The starting design is an 82-residue minibinder with two helices, and it has no reliably predicted position on its target, a bacterial four helix bundle protein. All structures here are modelled, so every effect on binding is a prediction rather than a measurement.

Target sequence: MKNFLRTRGYFNFQNLTFLGLIILSYQNYETRNKLNDIVSRIEYNTFELEEIKKETREATKYAKSANTMAFSIFSSIEEKK

Starting binder: RSEKEKIKILIIWATLVGLLGDALKTADEAEKLVDEIEKTNASNLSEKEKKKKIYKLLKKILKKIKKLHKLGKQQVETAKLA

Each step makes substitutions in the incumbent, the best binder so far, and is judged against it. Residues belong to the binder unless marked as the target's.

What does W to N at position 13 do?

Result: Computed binding is about the same, and the start remains the incumbent. The smaller, polar N13 on helix 1 rests against target G20, but the uncertain starting pose allows no comparison with tryptophan's contacts.

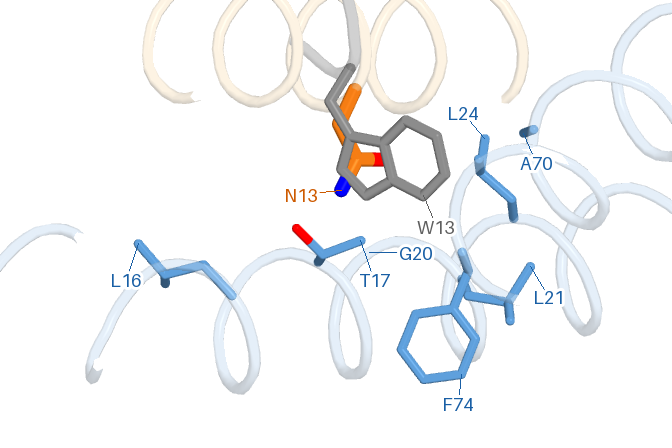
W to N at position 13 near target T17, G20 and L21, with the old side chain gray, the new orange and target residues blue. Throughout, dashed lines are the polar contacts of just the one model drawn; only those that persist from model to model count as bonds in the text.

What follows from L to D at position 58?

Result: The modelled interaction gets far stronger, and this variant becomes the incumbent. Where leucine had no dependable placement, D58 on helix 2 sits against target loop residues T46 and E48, hydrogen-bonding to target T46 and the backbone of target F47. Loops often expose hydrogen-bond donors, so a short carboxylate that accepts these bonds plausibly anchors the binder.

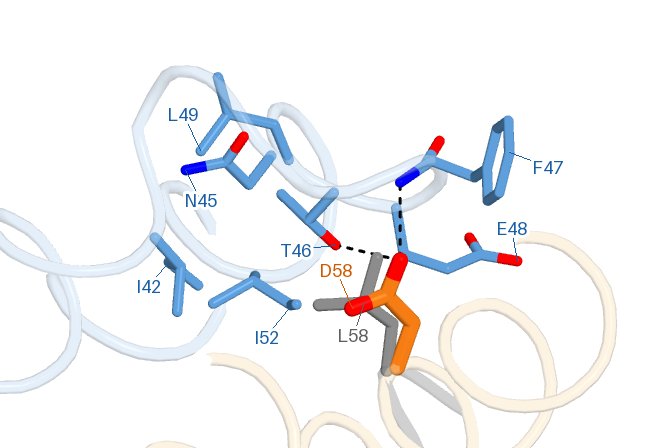
L to D at position 58, with target T46, F47 and E48.

How do L to G at position 20, G to N at 21, L to I at 68 and A to M at 79 fare?

Result: The calculation favors the set, and all four carry forward. On helix 1, G20 gives up leucine's packing on target L24, Q27 and N28 and, like N21, only grazes that glutamine. On helix 2, I68 adds target A59, while M79 reaches beyond target M69 to A66, A70 and I73. Less crowding or added packing could contribute, but no substitution is isolated.

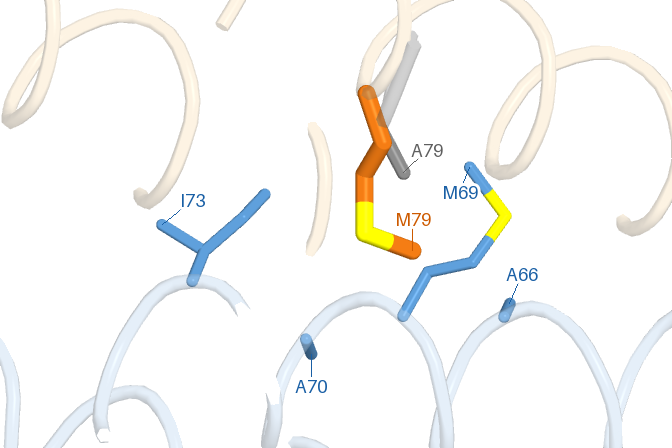
A to M at position 79, with target A66, M69, A70 and I73.

What about G to A at position 20?

Result: Computed binding holds level, so G20 stays. Alanine's methyl meets target Q27, W13 gains target L24, and Q75 hydrogen-bonds to target N28, yet these additions bring no clear advantage.

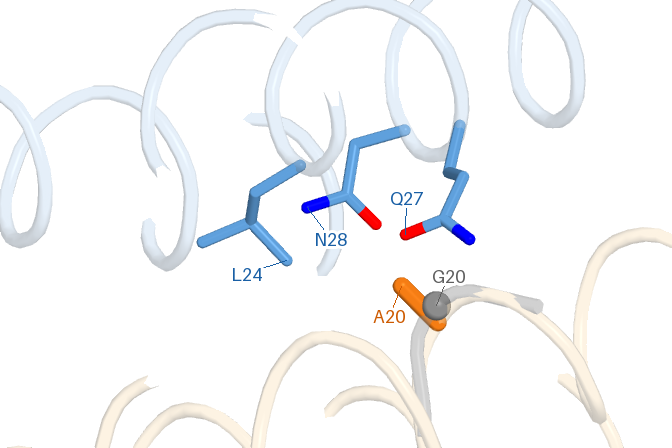
G to A at position 20, with target L24, Q27 and N28.

What comes of Y to K at position 55, D to L at 58, H to A at 69 and M to A at 79?

Result: Computed binding goes down, and the incumbent stands. K55 loses tyrosine's contact with target F47, and L58 trades the loop hydrogen bonds for packing on target I42 and I52. A69 loses histidine's hydrogen bond to target E55 and contact with target Y62, while A79 keeps only target M69. Given the earlier single substitution at 58, losing aspartate probably contributes.

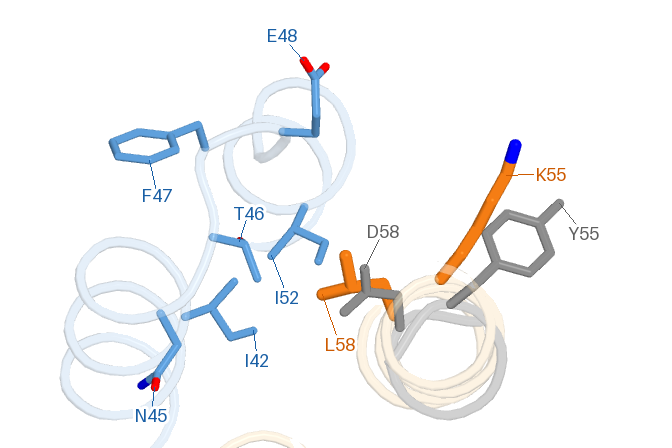
D to L at position 58 and Y to K at 55, with target I42, T46, F47 and I52.

How does I to L at position 65 compare?

Result: The calculation has no real preference, and I65 is kept. Leucine contacts target I52 instead of L35, E55 and T56, apparently exchanging one patch of packing for a comparable one.

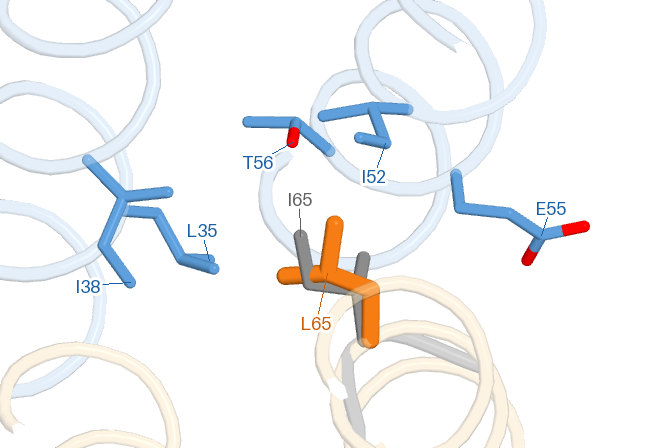
I to L at position 65, with target L35, I52, E55 and T56.

What happens with K to R at position 6, L to R at 24 and D to P at 35?

Result: The modelled interaction is about as strong, and none is adopted. R6 adds target Y10, while R24 leaves target K34 and makes a backbone hydrogen bond to target T31. P35 loses the salt bridge to target R41, and proline generally strains helices. Gains and losses along helix 1 may cancel.

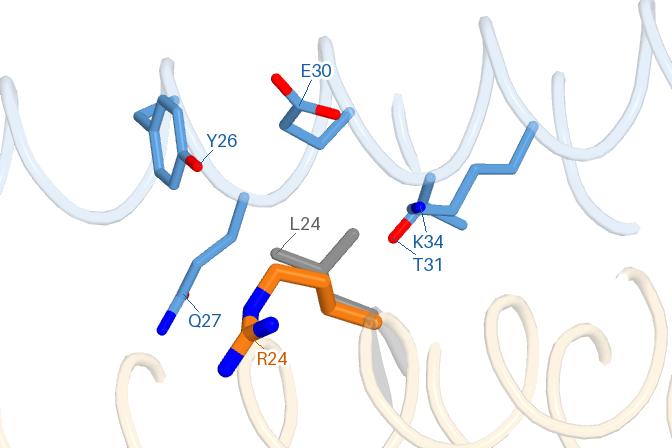
L to R at position 24, with target E30, T31 and K34.

What is the effect of N to S at position 21?

Result: Computed binding hardly moves, so N21 remains. Both polar side chains merely brush target Q27, suggesting a peripheral position.

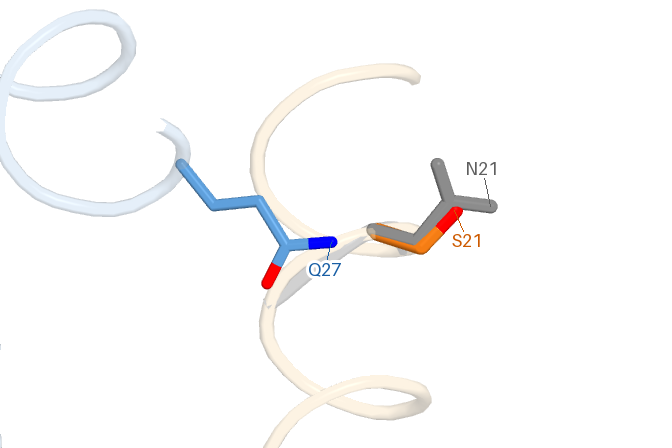
N to S at position 21, with target Q27.

What do D to E at position 28, E to K at 38, I to V at 54 and K to Q at 73 do?

Result: The set is neither favored nor disfavored by the calculation, and the incumbent stays. E28 still touches target K34 but loses the salt bridge, and K38 loses the bridge to target R41. V54 remains marginal to the target loop, and Q73 keeps target Y62. The two bridges seem dispensable, perhaps because water competes for their charges.

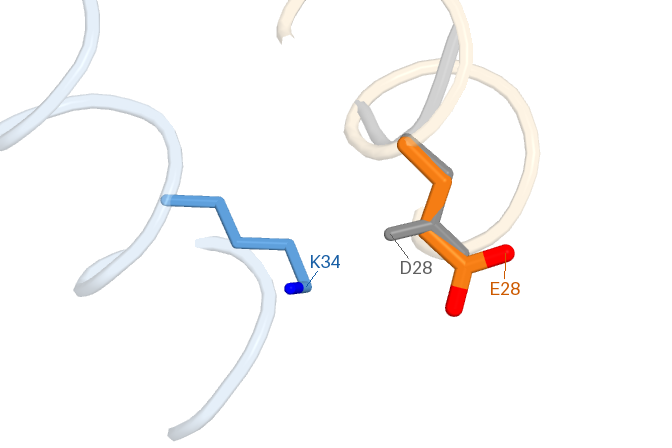
D to E at position 28, with target K34.

How about L to Y at position 10, E to T at 31, K to R at 66 and A to L at 82?

Result: Computed binding is essentially unchanged, and nothing carries forward. Y10 keeps target F13 and L16. T31 loses a salt bridge to target K34 but removes a like charge near target D37. R66 forms bridges to target E51 and E55, and L82 settles against target I73. These effects may offset each other.

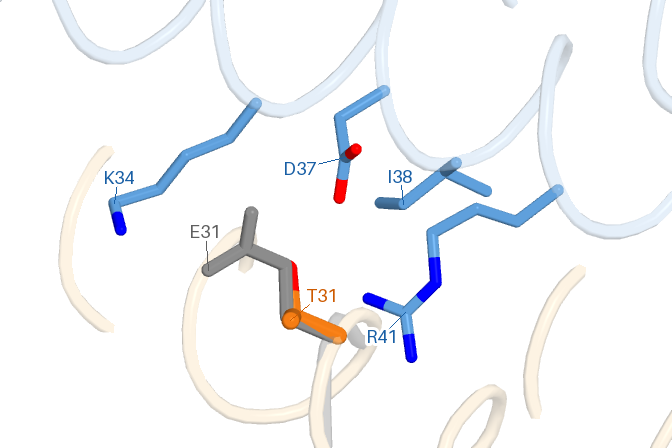
E to T at position 31, with target K34, D37 and I38.

What follows from R to M at position 1, G to A at 20 and M to A at 79?

Result: Computed binding goes up, and all three join the incumbent. At the binder's N terminus, M1 keeps target F13 while removing a positive side chain near target K80. A20 meets target Q27, Q75 hydrogen-bonds to target N28, and A79 retains only target M69. Since A20 alone made little difference, relief of repulsion is a plausible explanation, though position 79 or the combination could be responsible.

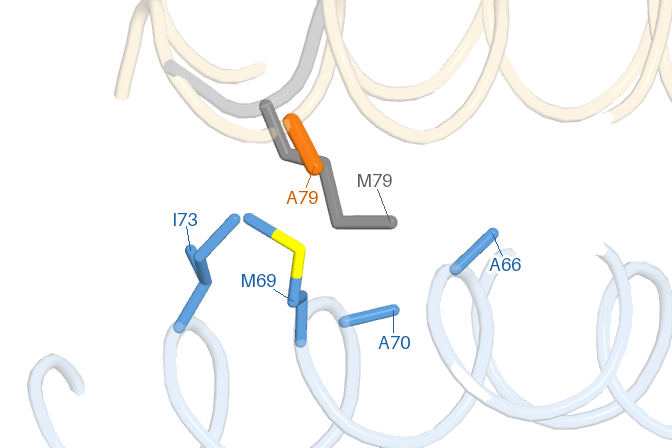
M to A at position 79, with target A66, M69, A70 and I73.

What does N to S at position 21 do in this incumbent?

Result: The modelled interaction stays much the same, and N21 is retained. Either residue only skims target Q27. The backbone hydrogen bond from V17 to that glutamine disappears without evident cost.

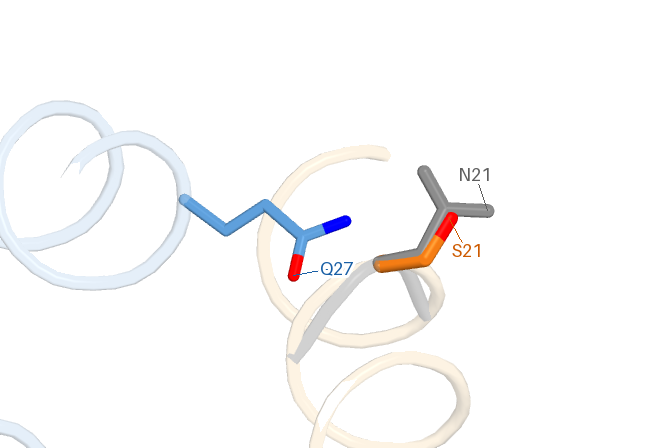
N to S at position 21, beside target Q27.

How do A to T at position 20, A to F at 30 and V to M at 76 fare?

Result: The calculation strongly disfavors them, and they are dropped. T20 reaches target L24 and N28, as leucine once did. F30 packs against target L35 and I38 where alanine made little contact, and M76 keeps valine's partners, target Y62, S65, A66 and M69. Elsewhere, L62 loses target E55 and E31 stops packing on target K34. All three side chains grow, so crowding is possible, but the contacts do not establish the cause.

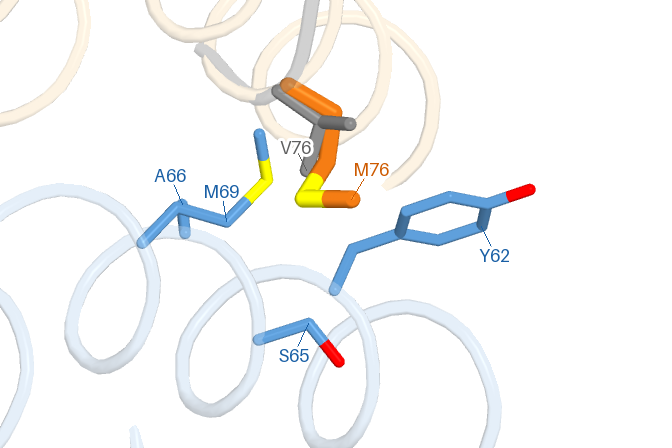
V to M at position 76, with target Y62, S65, A66 and M69.

What comes of I to T at position 9, I to L at 54, L to A at 62 and V to I at 76?

Result: The modelled interaction gets weaker, leaving the incumbent in place. T9 and I76 keep their partners. A62 cannot match leucine's packing across target E51, I52 and E55, and both L54 and K51 slip from target F47. Thinner packing in and beside the target loop is a likely cause.

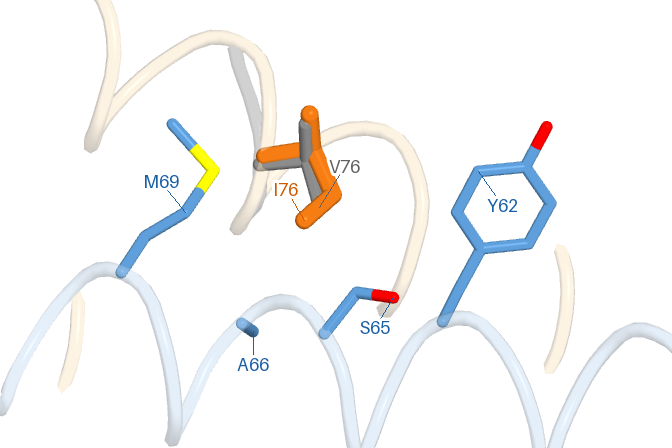
V to I at position 76, with target Y62, S65, A66 and M69.

What happens with W to I at position 13, N to G at 21, D to L at 58 and H to A at 69?

Result: Computed binding falls, so the incumbent is kept. I13 gains target G20 but loses tryptophan's reach to target L24 and A70, while G21 stays peripheral. L58 and A69 again forfeit hydrogen bonds to the target's loop and E55, and K59 loses its salt bridge to target E48. Nonpolar contact appears to be a poor replacement for these polar links.

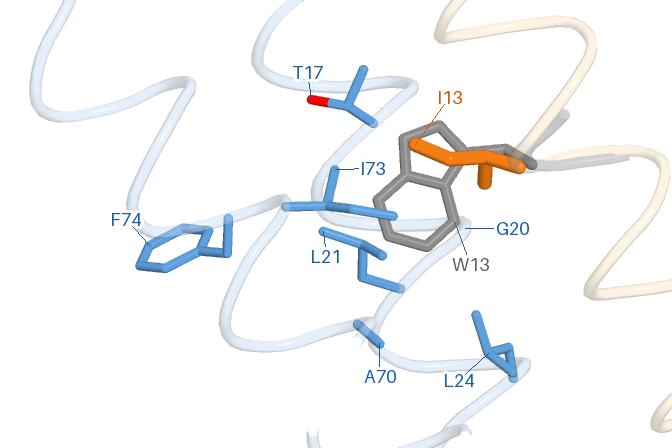
W to I at position 13, with target T17, G20, L21, L24 and A70.

What about I to V at position 9, D to L at 58, A to E at 79 and A to E at 82?

Result: The modelled interaction becomes much weaker, and none is kept. V9 still meets target F13, but the D58 hydrogen bonds and K59 salt bridge vanish. E79 hydrogen-bonds to the backbone of target A70, yet lies against nonpolar target A66, M69 and I73, and E82 also touches that isoleucine. Placing charge on this hydrophobic surface may compound the loss at 58.

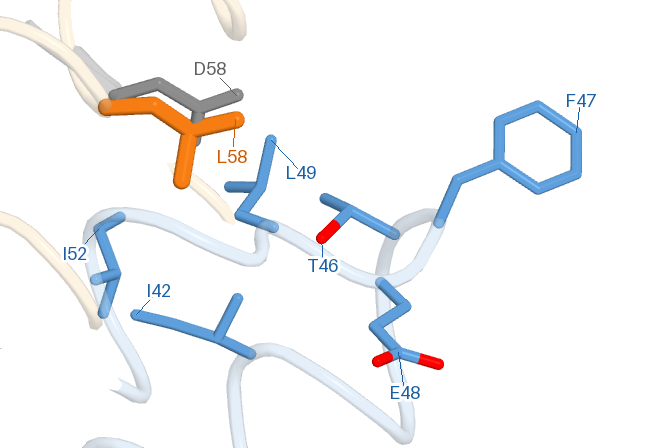
D to L at position 58, with target I42, T46, F47 and I52.

How do D to W at position 28, V to W at 34, K to R at 66 and A to Y at 79 compare?

Result: Computed binding drops sharply, and the incumbent holds. W28 loses the salt bridge to target K34, W34 loses target I38, and N41 no longer hydrogen-bonds to target N45. R66 preserves the bridge to target E51, while Y79 adds target A66, A70 and I73. The bridge at 28 seemed dispensable earlier, so poor fit of the large rings is a likelier explanation.

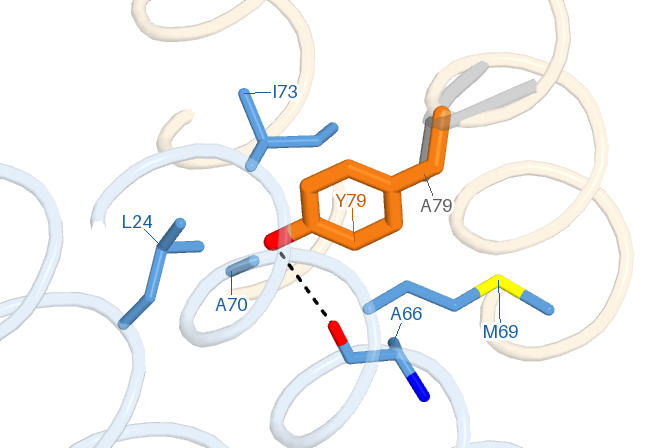
A to Y at position 79, with target A66, M69, A70 and I73.

What do W to Y at position 13, I to L at 68, H to Y at 69 and Q to S at 75 do?

Result: This set is heavily disfavored by the calculation and is not adopted. Y13 leaves target T17 and L24 for G20 and I73, hydrogen-bonding to the backbone of target A70. L68 loses target A59, while Y69 and S75 lose hydrogen bonds to target E55 and N28, respectively. The losses may add up, but their shares cannot be separated.

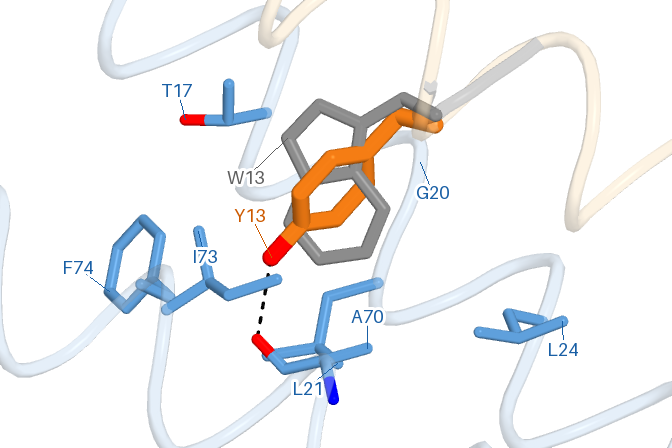
W to Y at position 13, with target T17, L21, L24, A70 and I73.

What is the effect of L to V at position 10?

Result: Computed binding is about level, and L10 stays. Valine still reaches target F13 and L16, so a shorter hydrophobic side chain seems sufficient.

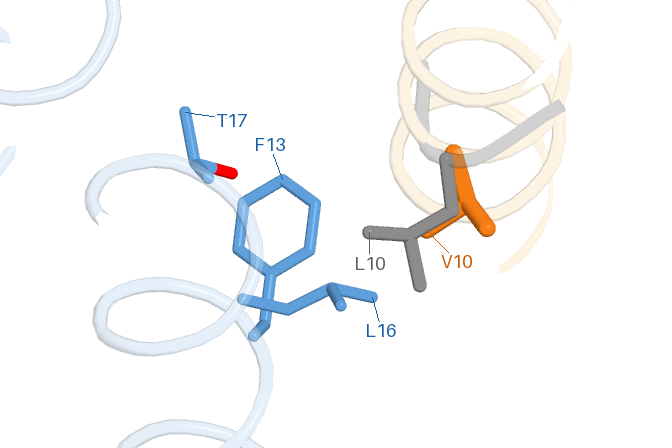
L to V at position 10, with target F13 and L16.

The best design overall carries M1, A20, N21, D58 and I68 in place of the starting residues. Its computed binding is far stronger than the start's, and its interface is confidently predicted.

Final binder: MSEKEKIKILIIWATLVGLANDALKTADEAEKLVDEIEKTNASNLSEKEKKKKIYKLDKKILKKIKKIHKLGKQQVETAKLA

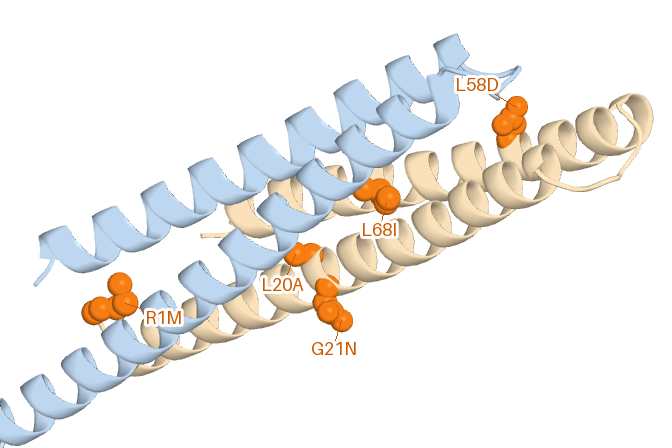
The final complex, with the target pale blue, the binder pale orange and side chains that differ from the start as orange spheres.

The predictions most clearly favor aspartate at 58, a short hydrogen-bond acceptor for the target loop at T46 and F47. Grouped substitutions give less direct support to leucine at 62 and isoleucine at 68 for packing, tryptophan at 13 spanning target L21, L24 and A70, and histidine at 69 and glutamine at 75 as polar partners for target E55 and N28. They also lean toward an uncharged residue at 1 and compact side chains at 20, 30, 34 and 79.

Positions 10, 21 and 65 tolerate similar side chains, and some helix 1 salt bridges appear optional. The calculation disfavors sets that remove the loop hydrogen bonds, put large rings against the target helix around I38, or place charge beside target M69 and I73. Extra contact alone does not predict stronger binding.